Shaping a minibinder against a head-tail connector protein

A histidine sits among isoleucines on a helix of the head-tail connector protein from an uncultured Selenomonas species, offering a hydrogen bond in otherwise greasy surroundings. That protein is the target here, and the design is a 94-residue minibinder. None of these binders has been made or tested, so every structure and binding effect is a prediction.

Target sequence: MDKELSTVKSYLRIDADIDSEDDILGELIAAAHLYIETSTGKKYVPDNPIMQMLVKMLVAHWYTNRNAMNGKSNAAEYPHTITAILGHIQISSDYERR

Starting design: SKEKYKEVEKRLIEIMKKYPDDDEGMAIALYYALSALRAAVFGEELEEYAEEFEEEKEELSEEILEEVEEIMEELAEDKENVKYLVEEVFGKEQ

The two are predicted to dock like this:
Amino acid sequence: MDKELSTVKSYLRIDADIDSEDDILGELIAAAHLYIETSTGKKYVPDNPIMQMLVKMLVAHWYTNRNAMNGKSNAAEYPHTITAILGHIQISSDYERR
Amino acid sequence: SKEKYKEVEKRLIEIMKKYPDDDEGMAIALYYALSALRAAVFGEELEEYAEEFEEEKEELSEEILEEVEEIMEELAEDKENVKYLVEEVFGKEQ
Repeated sequence: MDKELSTVKSYLRIDADIDSEDDILGELIAAAHLYIETSTGKKYVPDNPIMQMLVKMLVAHWYTNRNAMNGKSNAAEYPHTITAILGHIQISSDYERR
Repeated sequence: SKEKYKEVEKRLIEIMKKYPDDDEGMAIALYYALSALRAAVFGEELEEYAEEFEEEKEELSEEILEEVEEIMEELAEDKENVKYLVEEVFGKEQ
């Protein structure tokens, strides 16, 4: 199993042997990579823990919004954290421009 | 210096590796540390983030809390250095 997909499933509390969401999660992961690069102007770095956390939060955010009836959420915390991380990557010289 | 700015990110990555089981605590830590870093860069009031942090820090373990507090204190002391570094790296977009 792809490490990134496995990590995202664990974050969403989806068992590793349940594959019914793998296709949509894979699409959301690819969308998250593109969103990060488009929003920041920087290349995605797959082995960076900050980038890995950002992907998990973006995918979880979009996946949860797809299920509009999810009533239990601290969703406001993740949007703030997403913005903070995107802003950091955007201004940091440690990230390679795309 | 740009080395101080890099040290904050490197330190946050080290903390994330030390406490891999606490995604919620780490999300809070990243929010406040990176927001404080960005505020220092753009000349915003760091005390506003410190006040918000005081309200949410109870959700952090003592170990993560100590690490974040040290980062925020260093940012408050090094605010001019962080601003200089970002201006040198990114320049002013005019």

The histidine is the target's H88. In the starting model, the binder's first helix hydrogen-bonds to it through E9 and runs past target P49 and I50. The second helix stretches from target Y11 and K56 at one end to I91 at the other. Each variant is built from the best design so far, the current lead, and compared with it.

Problem: What does F42Q/E88K, in binder helices 2 and 5, do to the starting design?

Solution: The pair is expected to enhance affinity greatly, and this variant becomes the current lead. F42 rests against target I91, which the polar glutamine only grazes, while binder position 88 has no lasting contact before or after. Elsewhere, binder A27 meets target M57, and binder Y31 and E52 gain hydrogen bonds to target H80. Binder E9 loses its packing against target H88 but escapes the like charge of D94. Neither replacement can be credited alone.

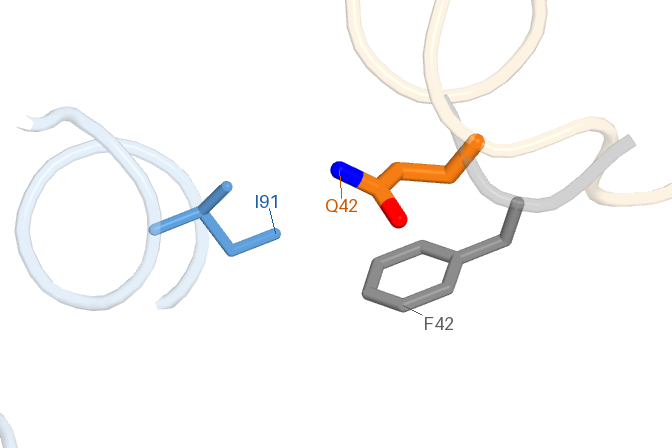
F42Q beside target I91, with the old side chain in gray, the new one in orange and the target in blue. Only one of the repeated predictions is pictured each time, with dashes for its possible hydrogen bonds; only those that persist from model to model count as bonds in the text.

Problem: How does S35I in helix 2 fare?

Solution: It is predicted to be damaging and is dropped. Serine and isoleucine both merely brush target A84, but the binder loses A27's contact with target M57, R38's with target I91 and E52's hydrogen bond to target H80. The branched side chain may disturb how the helix sits.

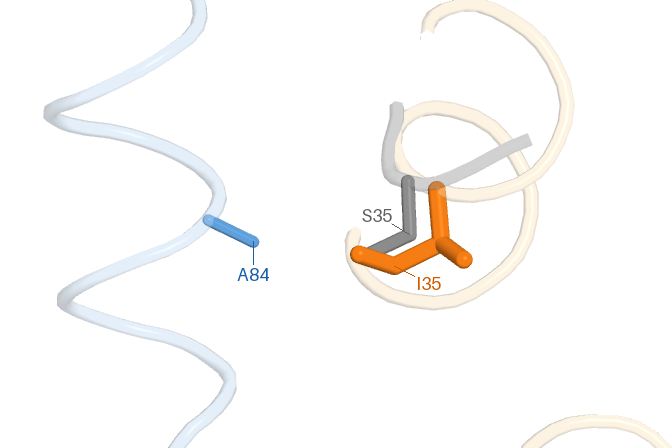
S35I next to target A84.

Problem: Does I13L, a change of shape in helix 1, matter?

Solution: It is predicted to be tolerated, with no clear gain, so the current lead stays. Leucine covers target P49 and I50 just as isoleucine does, presumably because it offers similar hydrophobic bulk.

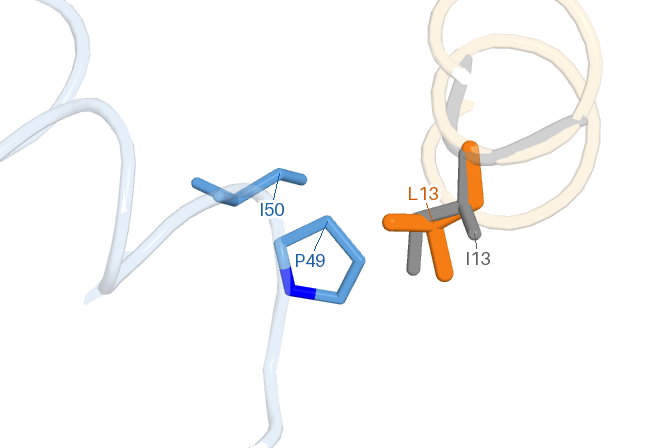
I13L with target P49 and I50.

Problem: What follows from A27H in helix 2?

Solution: Reduced affinity is expected, and alanine is kept. Histidine retains the contact with target M57, reaches Y78 and hydrogen-bonds to Y11, with a backbone bond to T81. However, binder D23 leaves target M53, binder R38 leaves target I91, and binder Y31 loses its bond to target H80. Making room for the ring may cost more than it earns.

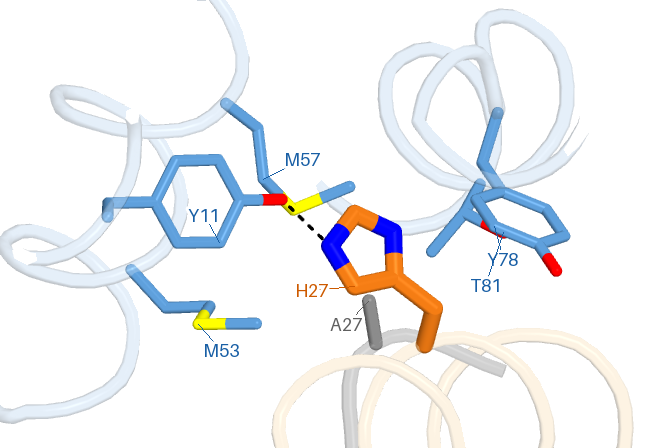
A27H among target Y11, M53, M57, Y78 and T81.

Problem: What about D23S/A27N, both early in helix 2?

Solution: This variant is predicted to be severely damaging and is set aside. D23 lies against target Y11 and M53 and forms a salt bridge with K56, whereas serine only skims Y11. Asparagine adds hydrogen bonding to target T81, yet other binder contacts with target M53, I85 and H80 disappear. The lost charge pair and crowding at position 27 could both contribute.

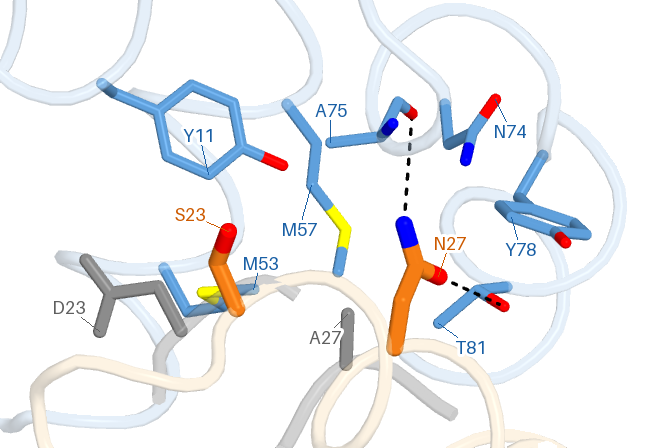
D23S/A27N with nearby target residues, including Y11, M53, M57 and T81.

Problem: Does Y32L in helix 2 make a difference?

Solution: It is predicted to be advantageous, and it joins F42Q/E88K in the current lead. Neither tyrosine nor leucine steadily touches the target, so the contacts do not explain the gain. An effect on the binder's own packing is one possibility.

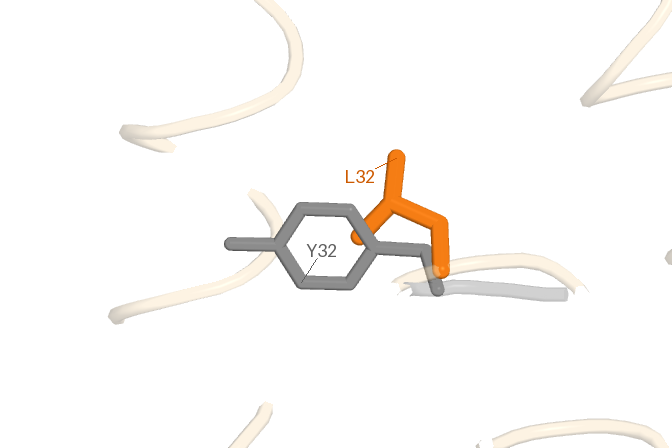
Y32L, with no target residue near enough to draw.

Problem: How does Y5R/E52N, in helices 1 and 3, compare?

Solution: The pair is expected to reduce affinity sharply and is not kept. Y5 lays its ring against target I91 and S92, while arginine makes only glancing contact there. E52 presses on target H80 and hydrogen-bonds to it, but the shorter asparagine hardly reaches it. Either loss, or both, may be responsible.

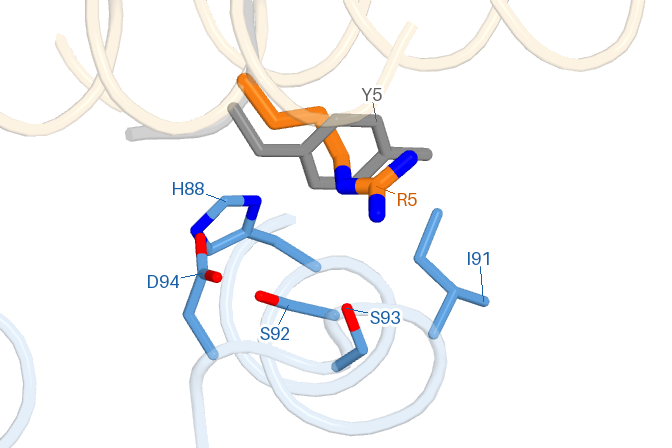
Y5R near target H88, I91, S92, S93 and D94.

Problem: What happens with I13V in helix 1?

Solution: Predicted affinity is essentially unchanged, and isoleucine stays. Valine is a carbon smaller but still meets target P49 and I50, and binder Y5 picks up target H88. Together with I13L, this suggests that the position accepts several branched hydrophobic shapes.

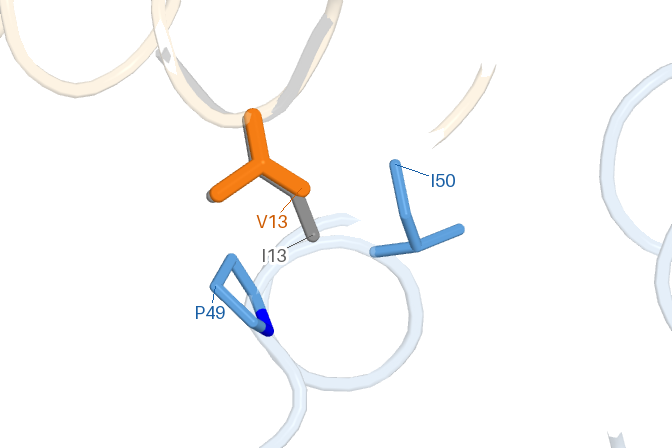
I13V with target P49 and I50.

Problem: What is the effect of L34Y/L37F, which puts aromatic rings on helix 2?

Solution: The replacements are predicted to be highly damaging, so both leucines remain. Y34 keeps L34's contacts with target I85 and H88, and position 37 trades a faint touch on target H88 for one on I91. Binder Y5 also loses its packing on target I91. These modest changes do not fully explain so large a drop, though the rings may be too bulky.

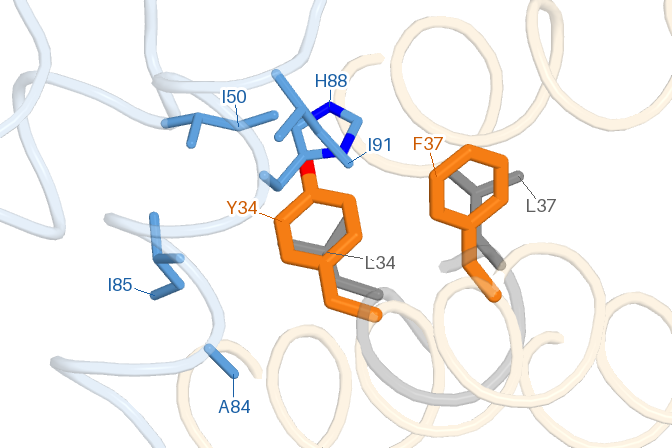
L34Y/L37F facing target I50, A84, I85, H88 and I91.

Problem: Where does D23Y/Q42S, at opposite ends of helix 2, leave the design?

Solution: It is expected to reduce affinity, and the current lead stands. Tyrosine keeps D23's contact with target Y11 but gives up M53 and the salt bridge to K56. Q42, which in the current lead has settled against target I91, becomes a serine with no steady partner. Both ends lose something, and their effects cannot be separated.

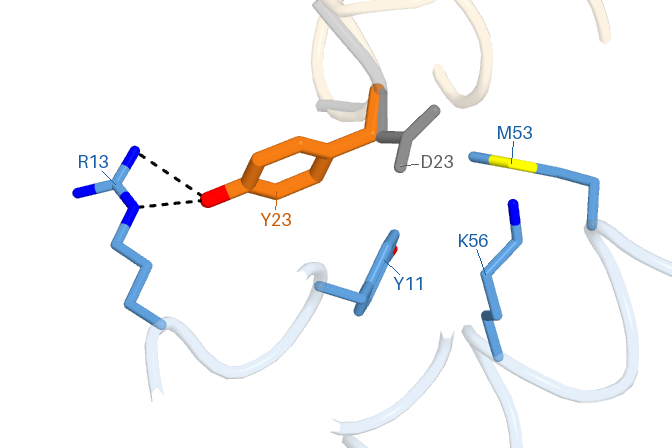
D23Y among target Y11, R13, M53 and K56.

Problem: How does the design respond to L30E, midway along helix 2?

Solution: A large reduction in affinity is expected, and leucine is retained. L30 nestles among target I50, M53 and I85, while glutamate holds on to I85 alone. Burying a carboxylate strips away its water, and this nonpolar patch probably offers nothing in return.

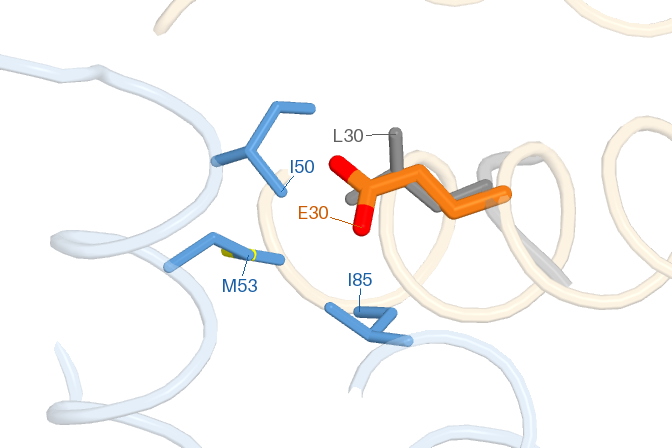
L30E against target I50, M53 and I85.

Problem: What comes of K6H/L34M, in helices 1 and 2?

Solution: The pair is predicted to be tolerated but does not displace the current lead. Histidine keeps K6's contact with target D94 and adds a hydrogen bond. Methionine keeps L34's contacts with target I85 and H88 and extends to I50. Binder E9, however, now lies near the like charge of target D94, which may offset those gains.

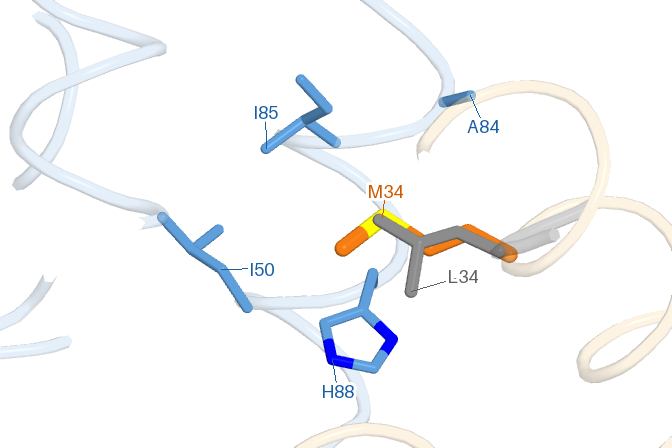
L34M with target I50, A84, I85 and H88.

Problem: What does E52M do in helix 3?

Solution: It is expected to reduce affinity and is discarded. Methionine still leans on target H80 but lacks glutamate's hydrogen bond to it. With no other contact changing, that polar interaction is the likely difference.

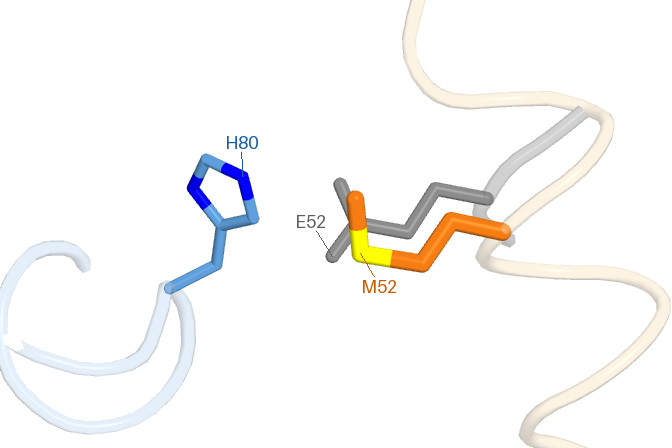
E52M beside target H80.

Problem: How does E9K/M16R, which makes helix 1 more positive, turn out?

Solution: It is predicted to be very damaging and is not carried forward. In the current lead, E9 hydrogen-bonds to target H88 and Y95, and M16 covers target P49, I50 and M53. The variant cannot be placed reliably on the target, so its contacts are unknown. Lysine cannot accept hydrogen bonds as glutamate does, and arginine brings charge to a greasy patch, so either could be at fault.

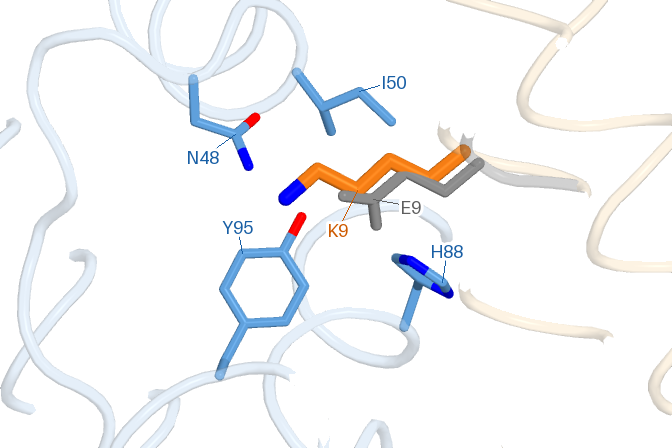
E9K laid onto the earlier design's pose, with target N48, I50, H88 and Y95.

Problem: What is the result of A27M/R38S in helix 2?

Solution: Lower affinity is expected, leaving the current lead in place. Methionine adds target Y11 and M53 to alanine's contact with M57, while serine gives up R38's hold on target I91. That loss may outweigh the added packing, or bulk at position 27 may itself be a cost.

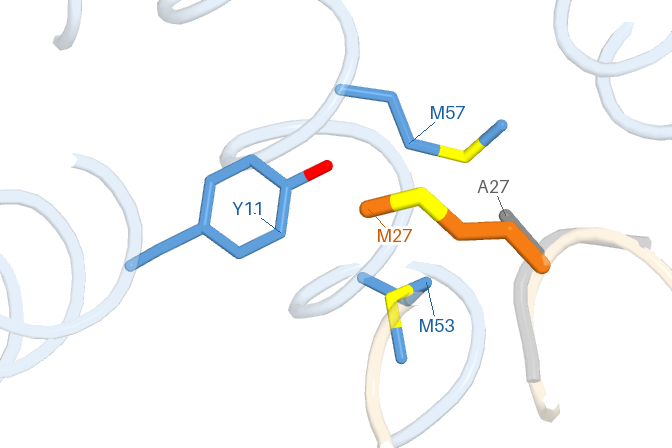
A27M with target Y11, M53 and M57.

Problem: How does L30H in helix 2 perform?

Solution: This replacement is expected to reduce affinity substantially and is rejected. No trustworthy bound arrangement emerges to compare with leucine's fit among target I50, M53 and I85. As with L30E, a polar side chain seems poorly suited to this patch.

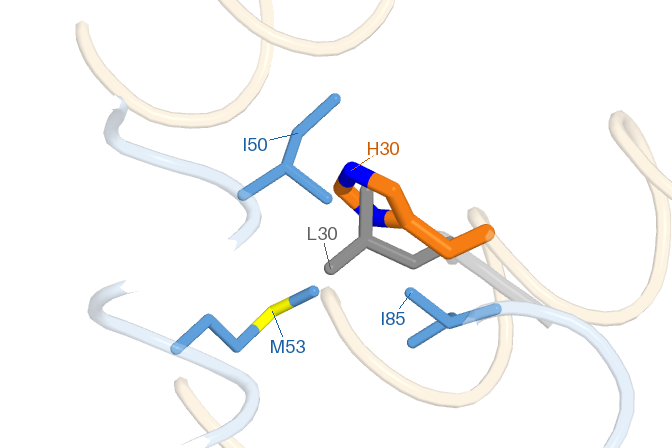
L30H with target I50, M53 and I85.

Problem: What does E52A in helix 3 bring?

Solution: It is predicted to be damaging, so glutamate stays. Alanine loses both the packing and the hydrogen bond with target H80, although binder A27 gains target T81. Since methionine keeps the packing and also falls short, the hydrogen bond appears to be what counts.

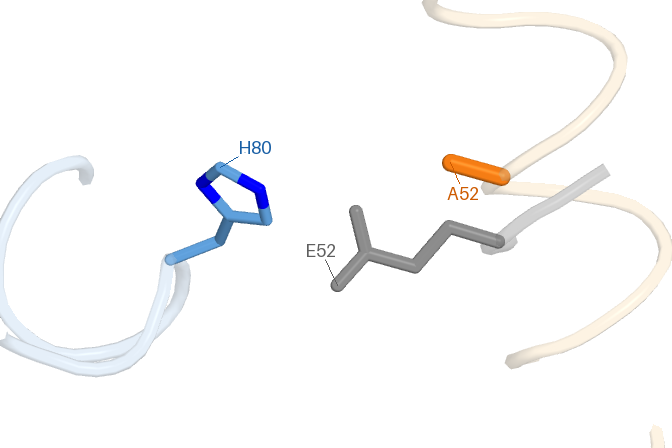
E52A beside target H80.

Problem: Does R38N in helix 2 change the picture?

Solution: It is expected to reduce affinity and is not adopted. Arginine lies along target I91, whereas asparagine only brushes target A84, G87, H88 and I91. Binder Y5 gains target H88 without making up the difference. Arginine's long carbon chain probably supplies reach that a short side chain lacks.

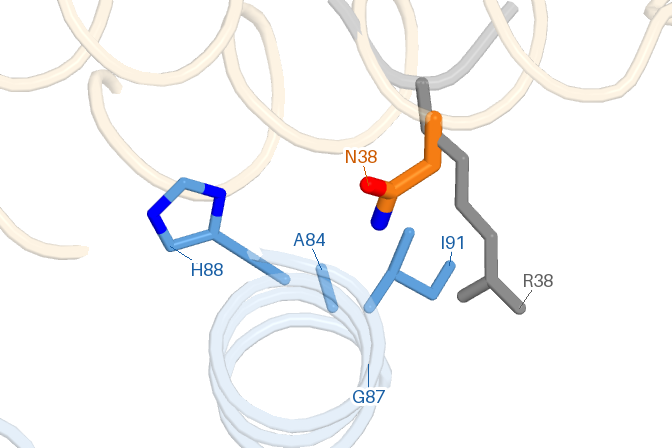
R38N near target A84, G87, H88 and I91.

The best design overall carries Y32L/F42Q/E88K. Its modelled interface is confident, and it is expected to bind far more strongly than the starting design.

Final design: SKEKYKEVEKRLIEIMKKYPDDDEGMAIALYLALSALRAAVQGEELEEYAEEFEEEKEELSEEILEEVEEIMEELAEDKENVKYLVEKVFGKEQ

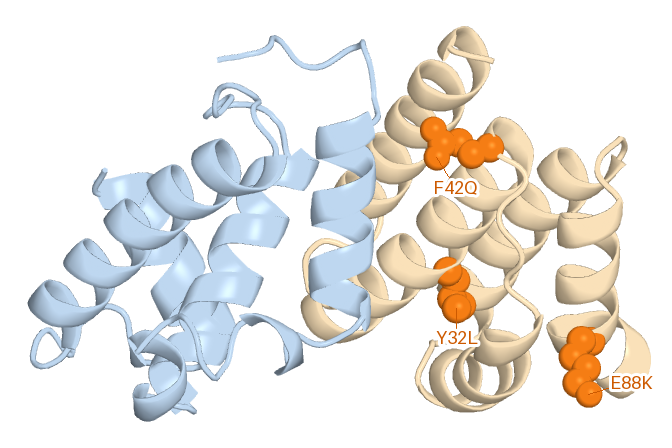
The final complex, with the target in pale blue, the binder in pale orange and the side chains that differ from the start as orange spheres.

Against this target, the predictions favor a hydrophobic center with well-matched polar groups around it. Binder L30 is the clearest case, suiting target I50, M53 and I85 far better than the charged or polar alternatives. Nearby, binder position 13 accepts isoleucine, leucine or valine. Toward the edges, the models prefer a hydrogen-bonding glutamate at 52 for target H80, a long side chain at 38 for target I91, and small residues at 27 and 35. They also favor leucine at 32 and the Q42/K88 pair, for reasons the direct contacts leave open.

Paired replacements give less direct support for keeping binder Y5 against target I91, E9 bonded to target H88 and Y95, M16 on the hydrophobic patch, D23 opposite target K56, and leucine or methionine at binder position 34. The predictions argue against polar groups in the center, aromatic rings at 34 and 37 together, and bulk that adds contacts in one place while loosening them elsewhere.